Substitutions in a minibinder against a kinesin light chain

A tryptophan near the target's C-terminus, one helical turn from a tyrosine, is the most distinctive residue of this largely helical site. The target is a kinesin light chain from Cryptomonas curvata, possibly just one domain of it, and the binder is a 72-residue miniprotein with three helices.

Target sequence: MNIGNVLQAQGDYENALVHFQKALEINLQCLSPHHASVATTEMNIGNVLSAQGDYQNALVHLQRALEINIQCLGTSHASVASTKNNIGQVLRKQGRLSEAMEMYQQAEDVWKRSLGESHPCFALALGNIAKIHLLQGRLVEARKLLGRAKSIFERAVGQEHEYTKWTSAKLATVAI

Starting binder: SPTPEEEERLYLELDAEAQIEAQDIPPHNAMVPLQAVEDLYEDGVPVPEIREAVEELLEAARRRAEERRRAQ

This is the structural model for those sequences.
Amino acid sequence: MNIGNVLQAQGDYENALVHFQKALEINLQCLSPHHASVATTEMNIGNVLSAQGDYQNALVHLQRALEINIQCLGTSHASVASTKNNIGQVLRKQGRLSEAMEMYQQAEDVWKRSLGESHPCFALALGNIAKIHLLQGRLVEARKLLGRAKSIFERAVGQEHEYTKWTSAKLATVAI
Amino acid sequence: SPTPEEEERLYLELDAEAQIEAQDIPPHNAMVPLQAVEDLYEDGVPVPEIREAVEELLEAARRRAEERRRAQ
């Protein structure tokens, strides 16, 4: 094990967390109706914790962000879907696939209504749902969703973009 | 404990978040670039290629936000 690299990586995580925690303290001292800044900061903390593999603490922060976004923006706002998607990502990494699926499907529904079926976020939700299907061996369902996601990403960034090719490669793994 | 490759991926993710903030990209338009870091990394795409792809996704997100503002 390279101890120097491990310590450096841990130091960078600690610096990022200190930065976001200080921003959170400032945001919470504000009696502003703009709770969205607090939700964004909570999401950033959750994402860093998830990257560190601290999934339980990541969920605590993401659930706080979800509550704030619902309270400030309503259950149908695109930012609520974003938070639900990120909760789904952490649940998937923990192996809690049924709970992850529920979060992704809620994000899909909100993004469909708020942003439309041509928006890349909707395609992102389709890809996430497909990933759960793949993990559970439901290849026909996964292929259907990946085909739709690929079509949307092709329009958004083109066929030659690495993320479009990534989506196409996933689709190819489930072809008959 | 992060490997050198996991460390590079984390730096890319933090750099992408800094660009999102500096460029005022709406949070919902930032979702695809941020998740793409993880998706591409998990499938073994080299970090320099991920960085280029993510920068292109960020530009598309910025362009989409600008088009929506002009339509208003």

All structures here are computed, and each change in binding is a prediction model's judgment of the interface, not a measurement. Each design makes one substitution in the template, meaning the best binder so far.

1. L40S replaces a leucine on binder helix 2 that lies against the target's Glu162, Tyr163 and Trp166. The modelled interface is plausibly far less stable, and the serine variant cannot be docked with confidence. A small polar side chain probably fails to cover the two aromatic rings as leucine does.

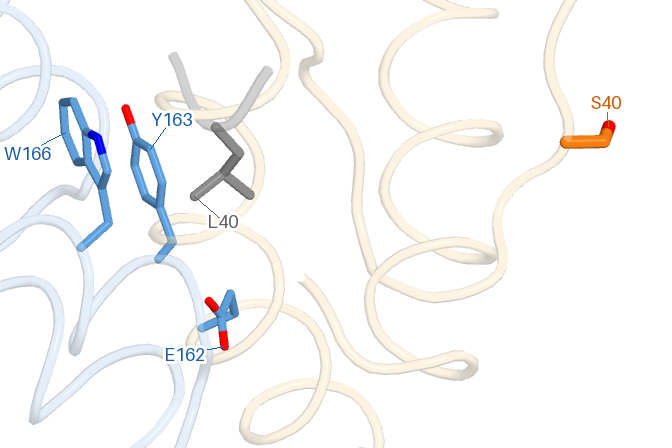
L40S laid onto the template's pose, with the old side chain gray, the new one orange and the target's Glu162, Tyr163 and Trp166 blue. These views use one predicted model apiece and draw its polar contacts as dashes; the text follows the consensus of the predictions, so the two can differ.

2. D43A removes a helix 2 aspartate that rests against the target's Trp166, hydrogen-bonds to it and forms a salt bridge with Lys170. Placed in the template, it shifts predicted binding very unfavorably. Alanine only grazes Trp166, the binder moves, and several helix 1 contacts go. The carboxylate's polar bonds probably help anchor this end of helix 2.

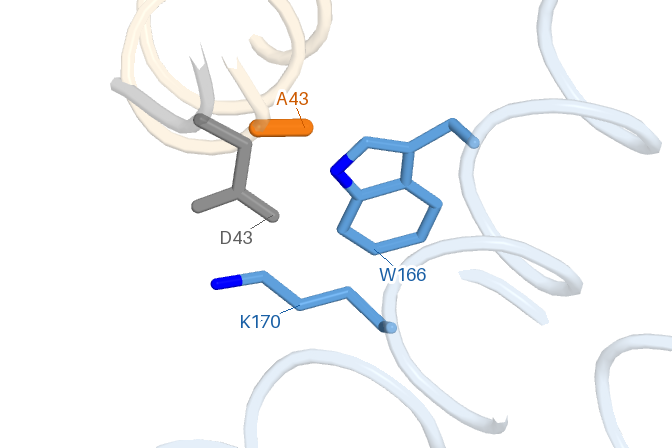
D43A beside the target's Trp166 and Lys170.

3. V32A trims a helix 2 valine nestled among the target's Pro120, Leu124, Phe153 and Tyr163. Against the template, it likely loses on predicted binding. Alanine just brushes Leu124 and Tyr163, and the pose shifts. New hydrogen bonds elsewhere apparently cannot make up for an underfilled hydrophobic patch.

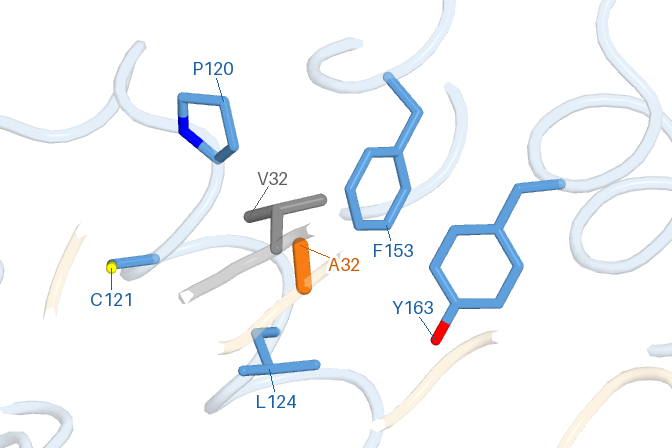
V32A among the target's Pro120, Cys121, Leu124, Phe153 and Tyr163.

4. Q35E changes a helix 2 glutamine that hydrogen-bonds to the target's Asn85 and Asn128 and touches Gln89 and Leu124. With glutamate, computed binding comes out much weaker, and no reliable pose emerges. The shapes are nearly identical, so the likely cause is losing the amide's hydrogen-bond donor or burying a charge beside Leu124.

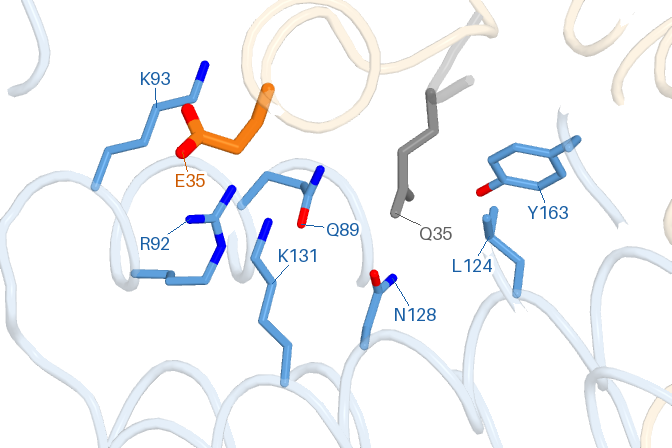
Q35E laid onto the template's pose near the target's Gln89, Leu124 and Asn128.

5. A53L enlarges a helix 3 alanine whose backbone hydrogen-bonds to the target's loop residue His161. The substitution weakens predicted affinity. Leucine contacts Glu162, but the backbone bond disappears, and the binder's Asp39 and Leu40 lose packing against the target's Tyr163 and Glu162, respectively. The added bulk may disturb a close fit.

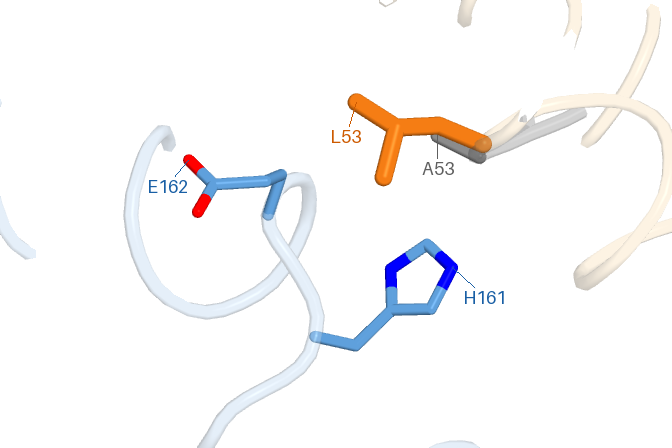
A53L beside the target's His161 and Glu162.

6. M31E puts a charge in place of a helix 2 methionine that touches the target's Ser82, Asn85, Trp111, Cys121 and Leu124. It appears to have little effect on predicted binding, so methionine stays. Glutamate still contacts Ser82, Trp111 and Leu124 and adds a hydrogen bond to Asn85, which may offset the lost hydrophobic surface.

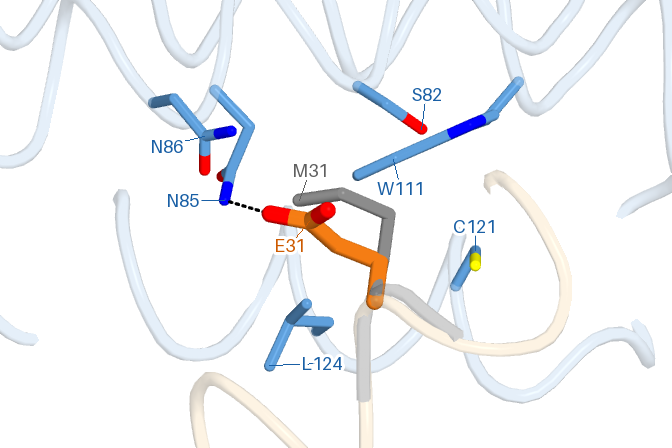
M31E with the target's Ser82, Asn85, Trp111 and Leu124.

7. L10A shortens a helix 1 leucine lying against the target's Tyr13 and Ala51. The modelled interface is plausibly as stable as before, and the template is unchanged. Alanine keeps Tyr13 and gives up Ala51, suggesting that the longer side chain contributes little.

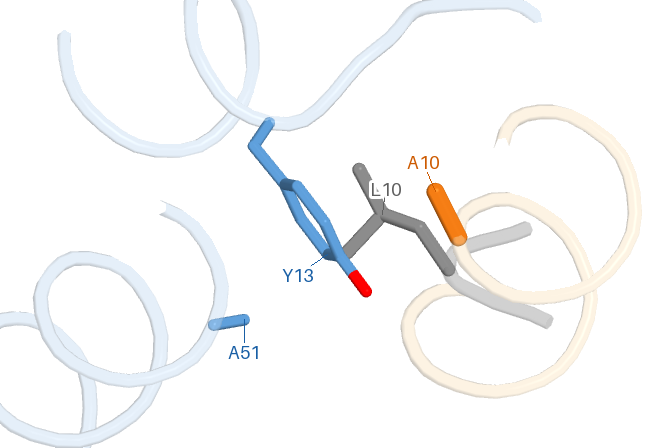
L10A beside the target's Tyr13 and Ala51.

8. L57F swaps in an aromatic ring for a helix 3 leucine that meets the target's His161 and Tyr163. It leaves predicted binding about where it was and is not adopted. Phenylalanine keeps those partners and also reaches Phe153 and Val157, while the pose shifts and helix 1 sheds contacts. There seems to be room for the ring, but no net benefit.

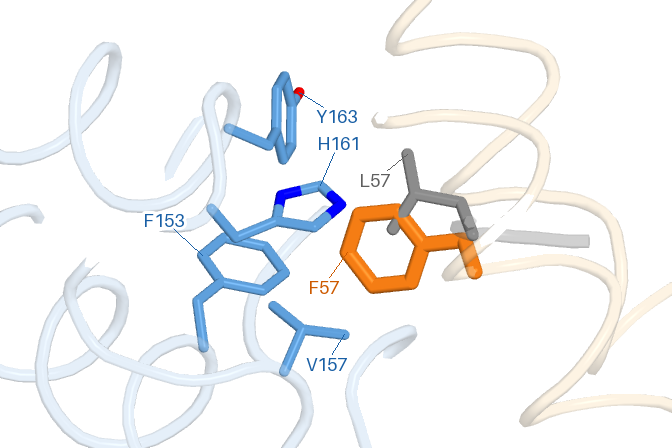
L57F among the target's Phe153, Val157, His161 and Tyr163.

9. A60L enlarges a helix 3 alanine that only skims the target's Ala156 and Val157. Against the template, it likely wins on predicted binding, and it is carried forward. Leucine's contact with these residues is still marginal, so local packing does not explain the gain. The pose shifts, and on helix 1 the binder's Glu7, Tyr11 and Leu14 let go, while its Leu12 meets the target's Ala9 and its Asp15 hydrogen-bonds to the target's Tyr13. That rearrangement may contribute.

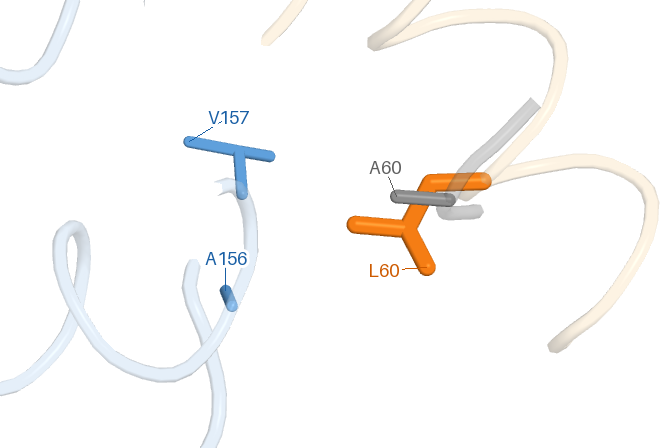
A60L beside the target's Ala156 and Val157.

10. L40F, made in the new template, replaces the binder leucine lying against the target's Glu162, Tyr163 and Trp166. With phenylalanine, computed binding comes out far weaker, and the binder finds no dependable placement. Taken with the serine result, this suggests that the position needs leucine's size and shape as well as its hydrophobicity.

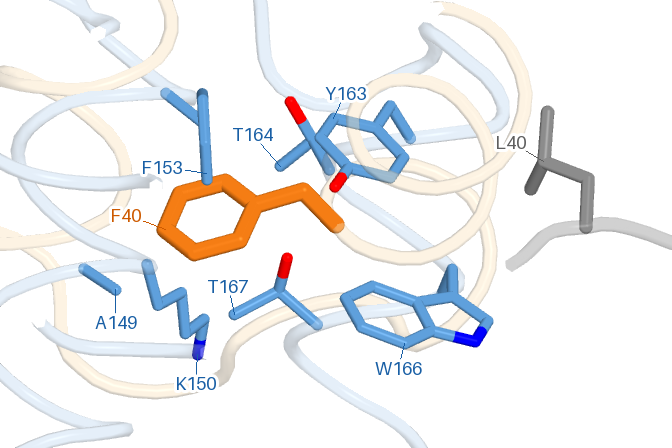
L40F laid onto the template's pose near the target's Phe153, Tyr163 and Trp166.

11. A53H replaces the helix 3 alanine, which in this template touches the target's Glu162 as well as bonding through its backbone to His161. Predicted affinity falls sharply. Histidine keeps the backbone bond and lies against both residues, so the contacts offer no clear explanation. As with leucine, crowding is a possibility.

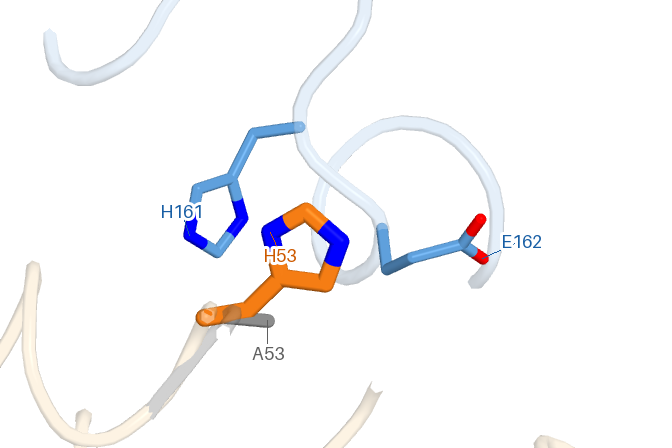
A53H beside the target's His161 and Glu162.

12. E21R reverses the charge of a helix 1 glutamate that has no persistent contact with the target. It appears to make no real difference to predicted binding and is not kept. Arginine finds no lasting partner either, which probably explains the indifference.

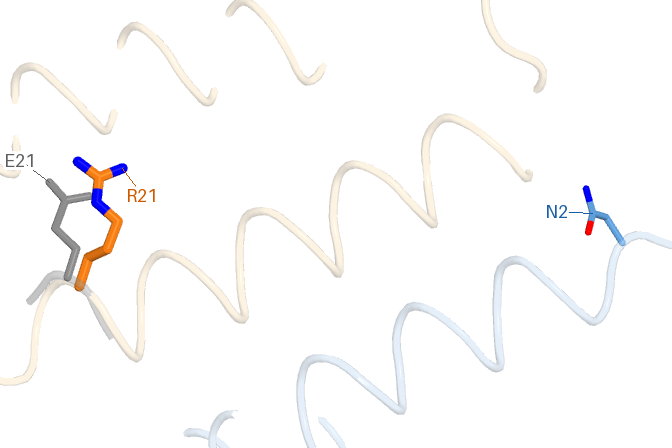
E21R shown with the target's Asn2.

13. L40Y puts tyrosine in place of the binder leucine that meets the target's Glu162, Tyr163 and Trp166. The modelled interface is plausibly much less stable, with no trustworthy pose. Adding a hydroxyl does not rescue the ring, which is probably too large and rigid for the space leucine fills.

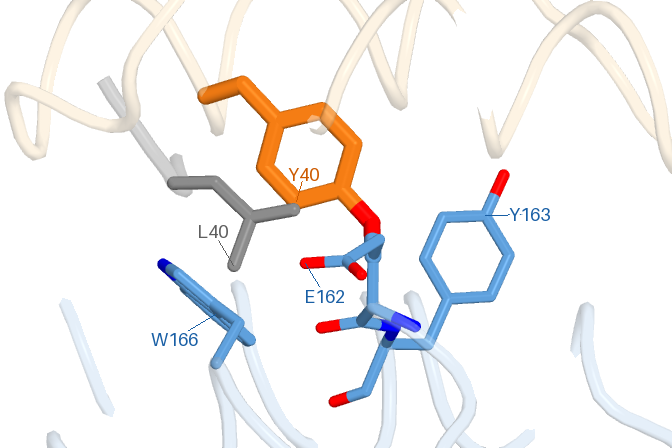
L40Y laid onto the template's pose at the target's Glu162, Tyr163 and Trp166.

14. A53G removes the methyl group from the helix 3 alanine beside the target's His161 and Glu162. In the template, it shifts predicted binding unfavorably. The backbone bond survives, but the Glu162 contact goes, as does the hydrogen bond from the binder's Glu56 to the target's His161. Glycine may loosen the helix, whereas alanine seems to offer some packing without the bulk of leucine or histidine.

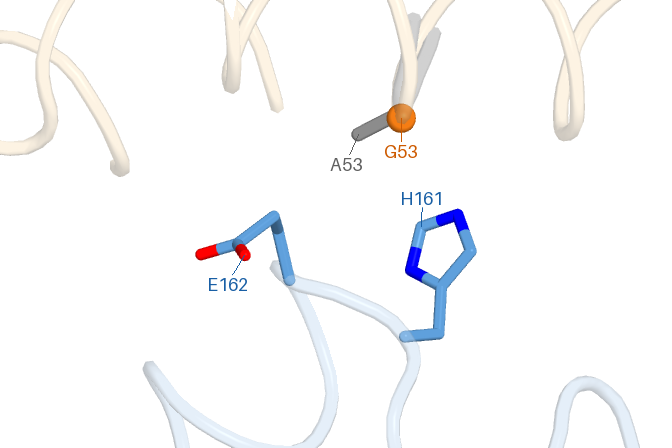
A53G beside the target's His161 and Glu162.

15. M31D replaces the helix 2 methionine, which in this template touches the target's Ser82, Asn85, Asn86, Trp111 and Cys121. It likely beats the template on predicted binding and is kept. Aspartate hydrogen-bonds to Ser82 and Asn86 while staying against Trp111. The backbone bond to the target's Ser82 passes from the binder's His28 to its Pro27, and His28 gains contact with Trp111. The short carboxylate may fit these polar partners better than glutamate, although glutamate was tried before A60L, so the comparison is imperfect.

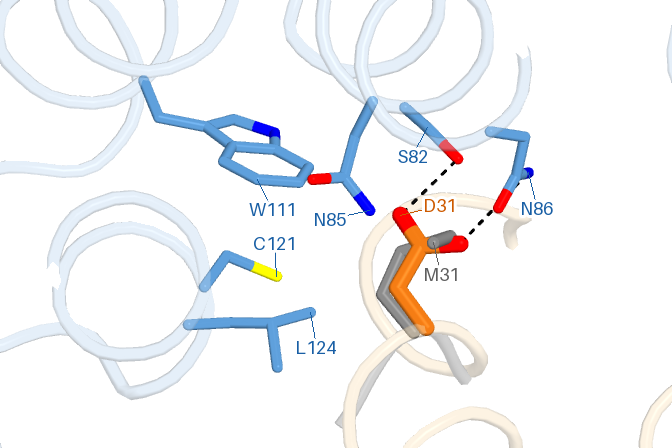
M31D with the target's Ser82, Asn85, Asn86 and Trp111.

The best design overall combines A60L and M31D. Its interface is modelled with confidence, and its predicted binding is far better than that of the starting binder.

Final binder: SPTPEEEERLYLELDAEAQIEAQDIPPHNADVPLQAVEDLYEDGVPVPEIREAVEELLELARRRAEERRRAQ

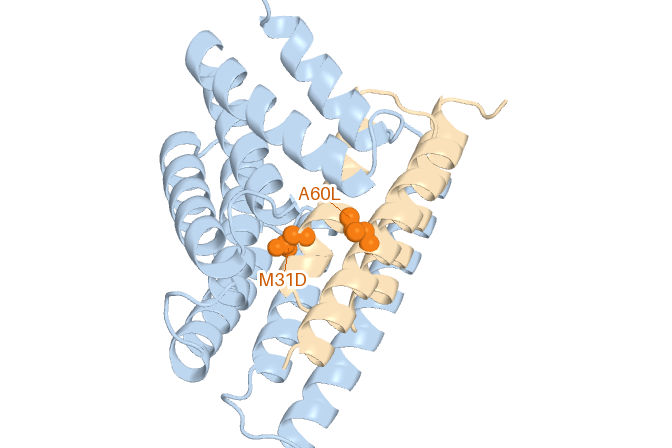
The final complex, with the target pale blue, the binder pale orange and the side chains changed by A60L and M31D as orange spheres.

The predictions favor an interface carried mainly by binder helix 2. They call for leucine at 40 against the target's Tyr163 and Trp166, aspartate at 43 for Trp166 and Lys170, and valine at 32 in the hydrophobic patch around Leu124. Binder position 35 favors glutamine's neutral amide near the target's Asn128, while 31 does best with a short acid that bonds to Ser82 and Asn86.

On helix 3, the predictions favor alanine at 53 beside the target's His161 loop and leucine at 60, and accept leucine or phenylalanine at 57. Binder positions 10 and 21 tolerate the substitutions tried. The changes predicted to hurt are serine or an aromatic ring at 40, alanine at 32 or 43, glutamate at 35, and either added bulk or glycine at 53.